# Side-chain replacements in a minibinder against a VapC ribonuclease

The target is a PIN domain ribonuclease of the VapC toxin family from Burkholderiales, and the sequence used may cover only one domain of the protein. The binder is an 84-residue miniprotein.

Target sequence: MVADSGPLLALFNSADHWHLRVLGWLQANAQATLLTTWPVLTEVCALLTRRVGNAAALDFLRWGQRGGFTLDAPTPQALPDALAQVLQISERFHDLPFDLADASVAQAAARLGLRHGWALRHVLRDGWLS

Starting binder sequence: PKLSQGLLILYIELTAHFYNLPDEEDSDYLRFLTDQMMDALEATDDPEEQARIVEEYFGKMKERKKDPKIEELEKAFLKVIRSQ

The site on the target is largely helical. It combines nonpolar residues (Leu11, Phe12, Leu23, Leu26 and Trp63) with a charged patch (Asp59, Arg62 and Arg66) and is bordered by loop residues, including Ser14, Ala30 and Gly67. In the starting design, the binder's first helix covers the nonpolar surface and its second helix faces the charged patch.

All structures and binding effects described here are computed estimates that await experimental confirmation. Each round makes one replacement in the best design so far and is compared with that design.

## Round 1: L3W

With L3W, the binder is predicted to hold the target less firmly. Binder Leu3 lies in the loop before the first helix and rests against target Arg66. The tryptophan variant yields no reliable placement on the target, so its contacts are unknown. The indole ring may be too bulky here, and Leu3 stays.

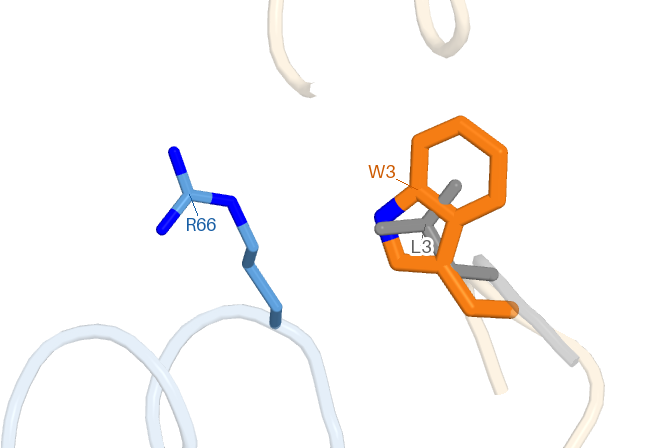
L3W beside target Arg66, with the old side chain in gray, the new one in orange and target residues in blue. Only one of the repeated predictions is pictured each time, with dashes for its possible hydrogen bonds; a bond that most other predictions lack is treated as absent in the text.

## Round 2: A16I

The binder with A16I is a weaker predicted hit than the best design so far. Ala16, in the binder's first helix, only grazes target Ser14 and His19. With isoleucine, the complex cannot be modelled with confidence. Light contact need not mean spare room, and a larger, branched side chain may crowd the target. Alanine is kept.

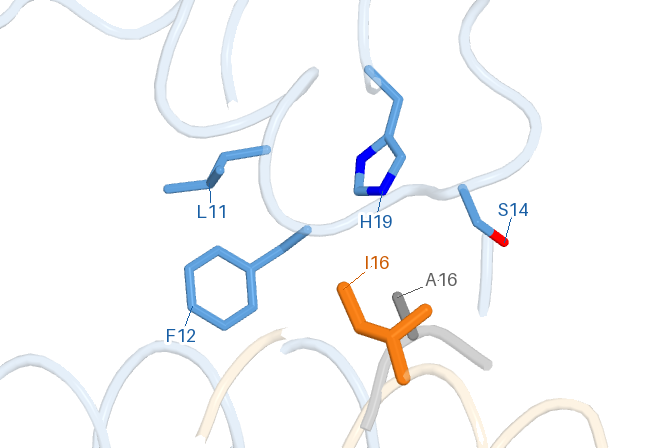
A16I with target Leu11, Phe12, Ser14 and His19.

## Round 3: I9F

Were the binder to take on I9F, the expected result would be a loss of binding. Ile9, also in the first helix, lies against target Leu26 and Gln27. Phenylalanine is similarly hydrophobic, but its rigid ring reaches farther and may not fit. No dependable bound arrangement emerges to check this, and the replacement is dropped.

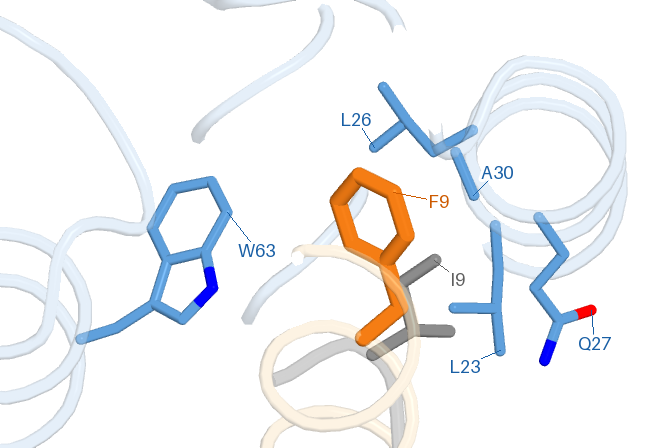
I9F with target Leu23, Leu26, Gln27, Ala30 and Trp63.

## Round 4: Q5N

The binder with Q5N should, by prediction, bind about as avidly as the best design so far. Near the start of the first helix, binder Gln5 touches target Ala30 and hydrogen-bonds to the backbone of target Gly67. The shorter asparagine still touches Ala30 and bonds to that residue's backbone instead. One backbone partner appears to substitute for the other, and Gln5 remains.

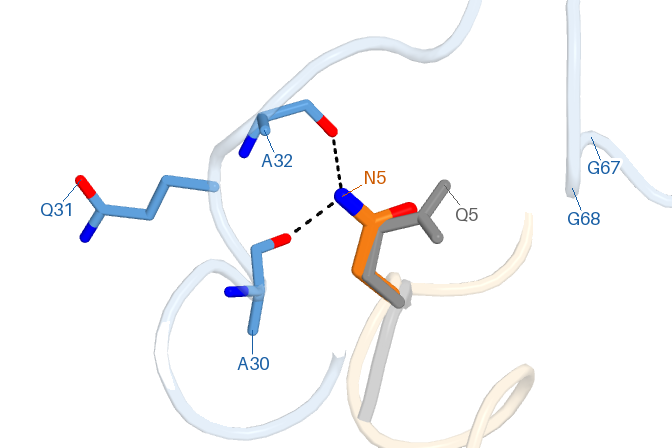
Q5N with target Ala30, Gln31, Ala32, Gly67 and Gly68.

## Round 5: I9M

With I9M, the binder's modelled hold on the target weakens. Methionine offers a flexible, unbranched chain in place of the isoleucine that meets target Leu26 and Gln27, and the variant's position on the target is uncertain. Like phenylalanine, methionine is longer than isoleucine, which suggests limited space. Ile9 is retained.

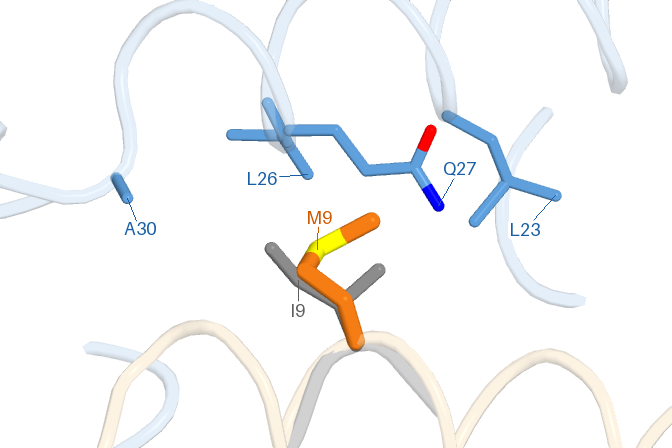
I9M with target Leu23, Leu26, Gln27 and Ala30.

## Round 6: I9T

The binder with I9T is computed to be a comparable hit to the best design so far. Threonine keeps the contact with target Gln27 but no longer reaches Leu26. Both threonine and isoleucine are compact and branched at the beta carbon, so the variants at binder position 9 suggest that shape matters more than hydrophobicity. With no gain, isoleucine stays.

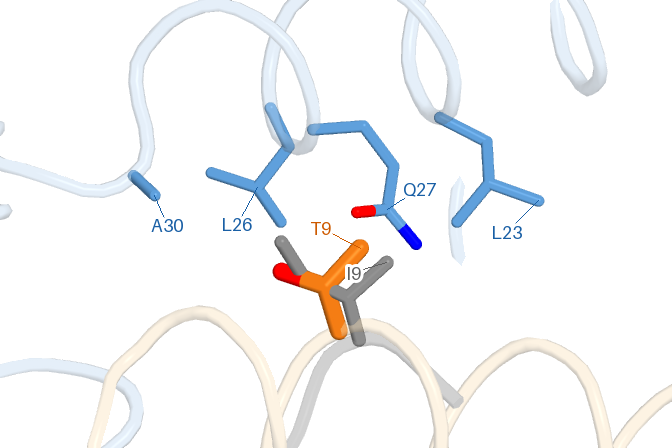
I9T with target Leu23, Leu26, Gln27 and Ala30.

## Round 7: Q5G

Were the binder to adopt Q5G, a loss of binding would be expected. Glycine removes the side chain that touches target Ala30 and bonds to the Gly67 backbone, and it also tends to destabilize helices. Either effect could explain why asparagine is tolerated and glycine is not, but the modelled complex is too uncertain to tell. The replacement is discarded.

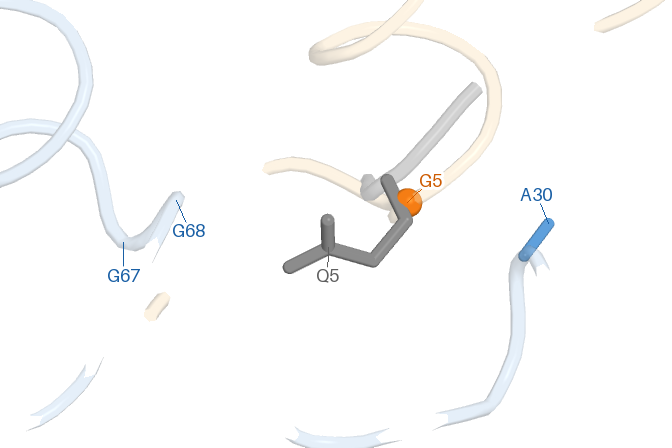
Q5G with target Ala30, Gly67 and Gly68.

## Round 8: D35N

The binder with D35N is predicted to bind far more avidly than the best design so far. Asp35, in the binder's second helix, forms salt bridges with target Arg62 and Arg66 but also sits close to the negative charge of target Asp59. Neutral asparagine gives up the salt bridges, hydrogen-bonds to both Asp59 and Arg66, and preserves the bond from its own backbone to Arg66.

Elsewhere, binder Tyr11 gains hydrogen bonds to target Arg66 and the Asp59 backbone, and the backbone of binder Ala16 bonds to target Ser14. Binder Arg31 loses its salt bridge with Asp59. Relief of the repulsion between two aspartates plausibly outweighs the lost ion pairs. D35N is carried forward.

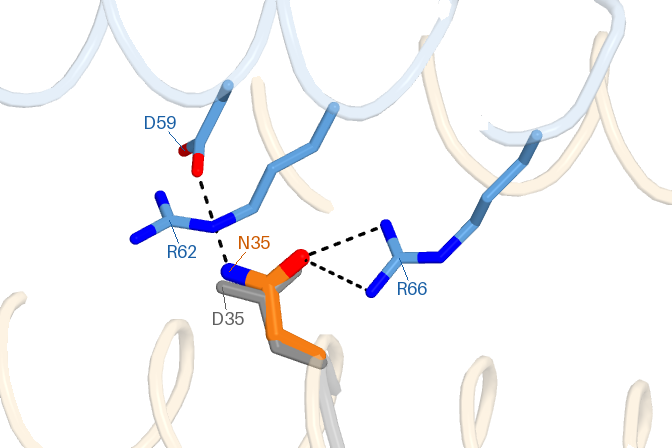
D35N with target Asp59, Arg62 and Arg66.

## Round 9: D39Q

With D39Q, the binder is expected to hold the target much less firmly. Binder Asp39, one helical turn beyond Asn35, forms a salt bridge with target Arg66, whereas glutamine only brushes that residue. Binder Glu42 takes up a salt bridge with Arg66, and binder Leu3 loses contact with it.

The substitute ion pair apparently does not compensate. Unlike position 35, this position shows no clash with a like charge, so neutralizing it probably removes an attraction without relieving a repulsion. Asp39 is kept.

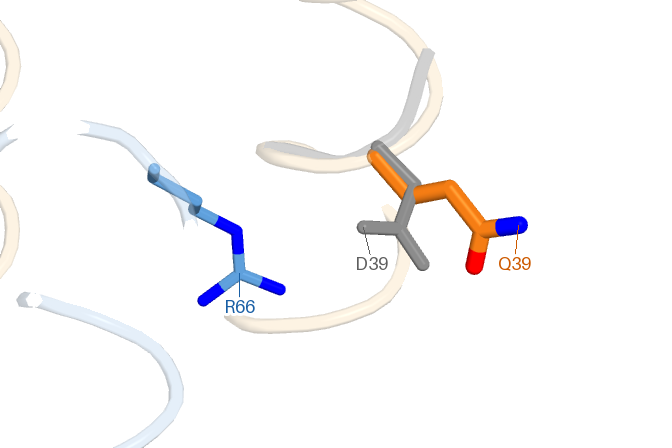
D39Q beside target Arg66.

## Round 10: K65R

The binder with K65R is a predicted hit on a par with the best design so far. Position 65 lies in a binder loop, where neither lysine nor arginine makes lasting contact with the target. Little change is unsurprising for an exchange that conserves charge away from the interface, and lysine stays.

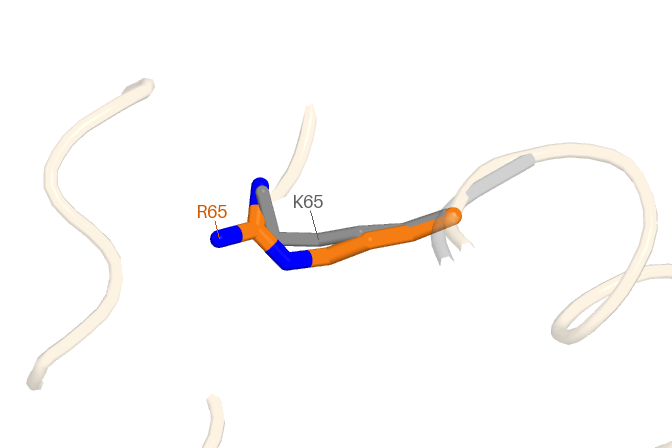
K65R, with no target residue near enough to be drawn.

## Round 11: Q36K

Were the binder to take on Q36K, its computed binding would be essentially unchanged. Although position 36 directly follows Asn35 in the second helix, neither glutamine nor lysine engages the target consistently. The added positive charge seems too far from the target to matter, and it is not adopted.

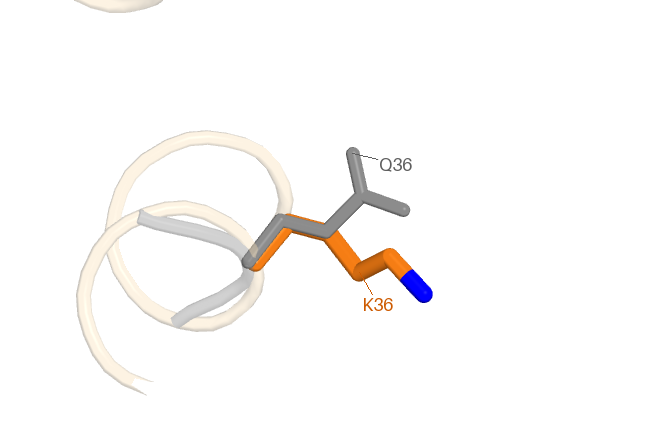
Q36K, shown without target residues because none lies close by.

## Round 12: Y19R

The binder with Y19R should bind much more avidly than the best design so far, according to the prediction. Tyr19, in the first helix, leans on target Val52. Arginine instead runs along target Ala55 and Ala56, forms a salt bridge with Asp59 and hydrogen-bonds to the backbone of Phe12.

Binder Thr15 also comes against target Asp59, while binder Arg31 touches target Ala55 and bonds to its backbone. The hydrogen bonds that binder Tyr11 and Ala16 gained in round 8 are lost. Arginine probably suits this spot because its aliphatic stem can cover the small alanines while its charged tip reaches both a carboxylate and a backbone carbonyl. Y19R joins D35N in the best design so far.

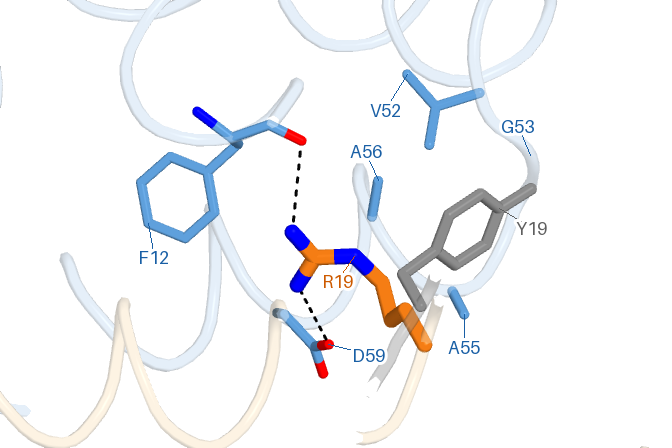
Y19R with target Phe12, Val52, Gly53, Ala55, Ala56 and Asp59.

## Round 13: R19E

With R19E, the binder's predicted grip on the target loosens. Glutamate gives up arginine's contacts with target Phe12, Ala55, Ala56 and Asp59, and lies against Val52 as tyrosine did. Binder Tyr11 and Asn35 pick up hydrogen bonds to Asp59, but binder Arg31 loses its bond to the Ala55 backbone. An acidic side chain can neither pair with Asp59 nor donate a hydrogen bond to the Phe12 backbone, which likely accounts for the loss. Arg19 stays.

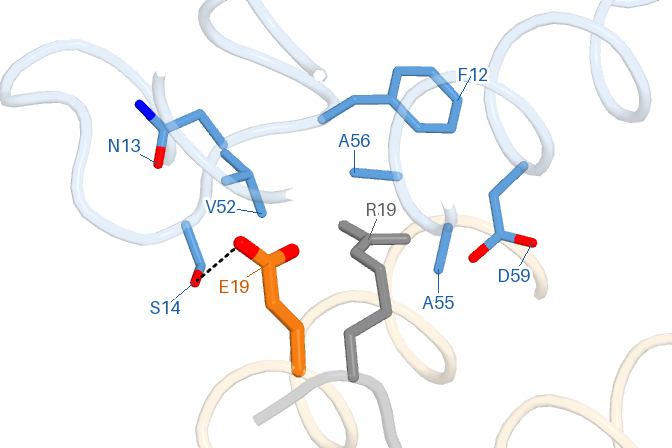
R19E with target Phe12, Val52, Ala55, Ala56 and Asp59.

## Round 14: E13Q

The binder with E13Q is a comparable hit to the best design so far in the calculations. In the first helix, binder Glu13 rests against target Leu23, and glutamine does the same. The contact seems to depend on the similar shape of the two side chains, with charge playing little part. Glu13 remains.

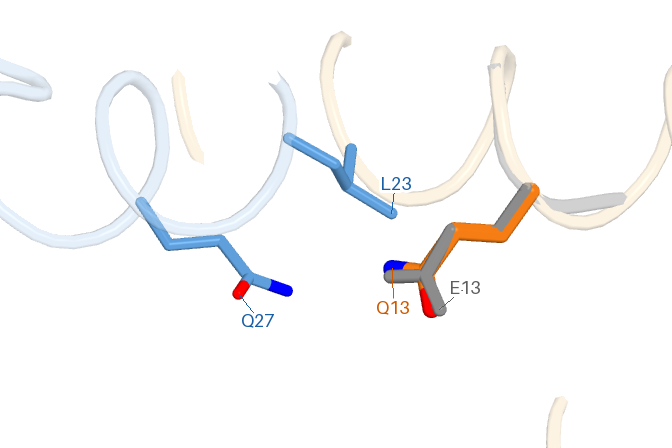
E13Q with target Leu23 and Gln27.

## Round 15: N20Y

Were the binder to acquire N20Y, the predicted result would be a large loss of binding. Binder Asn20, next to Arg19 in the first helix, hydrogen-bonds to target Ser14. Tyrosine loses this bond and only skims target Asn13, Ser14, Ala15 and Val52. Glancing contacts from a large ring appear to be a poor exchange for a well-placed polar one, and asparagine is retained.

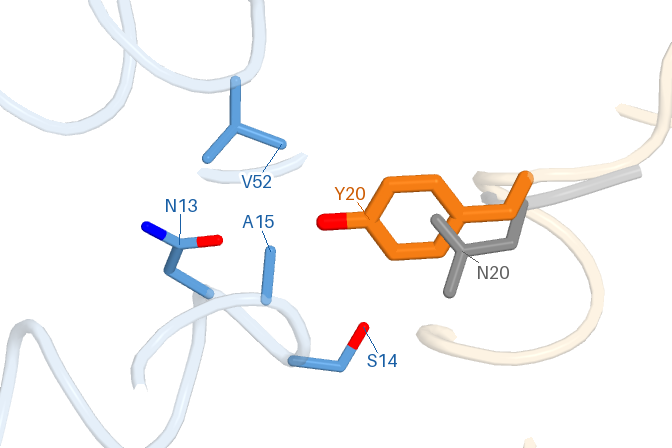
N20Y with target Asn13, Ser14, Ala15 and Val52.

## Round 16: R19F

The binder with R19F is expected to bind far less avidly than the best design so far. Phenylalanine lies against target Val52, Ala55, Ala56 and Asp59 but cannot reproduce arginine's salt bridge or its hydrogen bond to the Phe12 backbone. Binder Arg31 loses touch with target Ala55. New hydrogen bonds from binder Tyr11 and Thr15 to target Asp59, and from the binder Ala16 backbone to target Ser14, do not make up the difference.

Tyrosine, glutamate and phenylalanine all lack arginine's two polar interactions, which points to these as the source of its advantage. The contacts do not clearly explain why phenylalanine costs more than glutamate. Arg19 is kept.

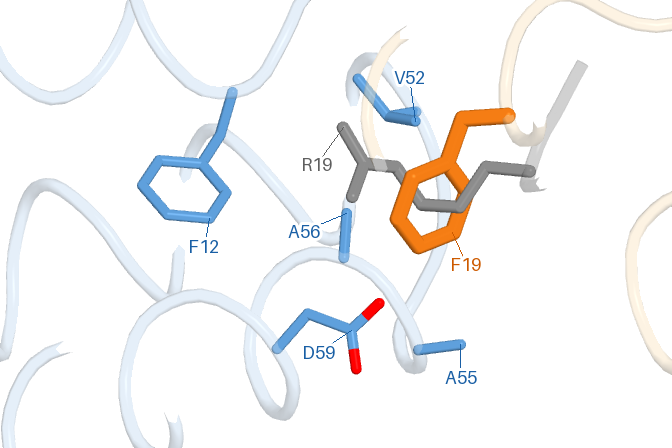
R19F with target Phe12, Val52, Ala55, Ala56 and Asp59.

## The resulting design

The best design overall carries D35N and Y19R. It is predicted to bind far better than the starting design, and its interface is modelled with confidence. In this complex, binder Arg19 and Arg31 both form salt bridges with target Asp59, although Arg31 also lies near the like charge of target Arg62. Binder Asn35 bonds to target Arg66 and no longer to Asp59.

Final binder sequence: PKLSQGLLILYIELTAHFRNLPDEEDSDYLRFLTNQMMDALEATDDPEEQARIVEEYFGKMKERKKDPKIEELEKAFLKVIRSQ

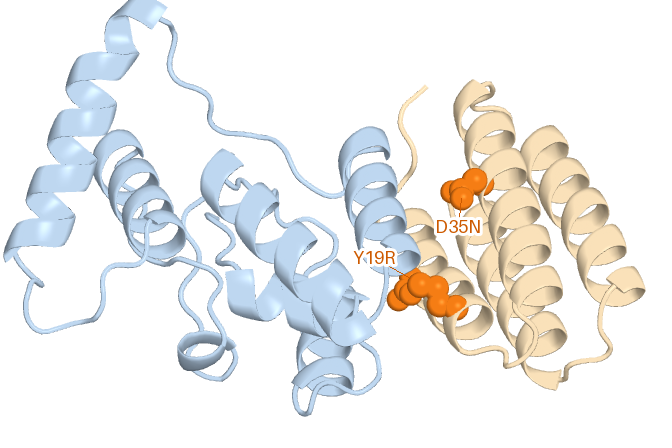
The whole final complex, with the target in pale blue, the binder in pale orange and the side chains that differ from the start as orange spheres.

## What the predictions favor for this target

The predictions favor a binder that matches the target's charged patch residue by residue. Target Asp59 is best served by arginine at binder position 19 and a neutral amide at position 35, while target Arg66 calls for an acidic partner in binder Asp39. Acids at 19 or 35, aromatic rings at 19 and loss of the charge at 39 are all disfavored.

Binder Leu8, Tyr11 and Ile12 cover target Trp63 and the nearby surface, and binder Met38 rests on target Arg66, though none of these is tested by replacement. Around them, the predictions favor modest side chains: leucine at binder position 3, an amide that reaches the target backbone at 5, a compact beta-branched residue at 9, alanine at 16 and asparagine at 20 to meet target Ser14. The bulkier or longer residues tried at 3, 9, 16 and 20 are best avoided, as is glycine at 5, although most of those variants give uncertain structures. The replacements tried at 13, 36 and 65 make little predicted difference.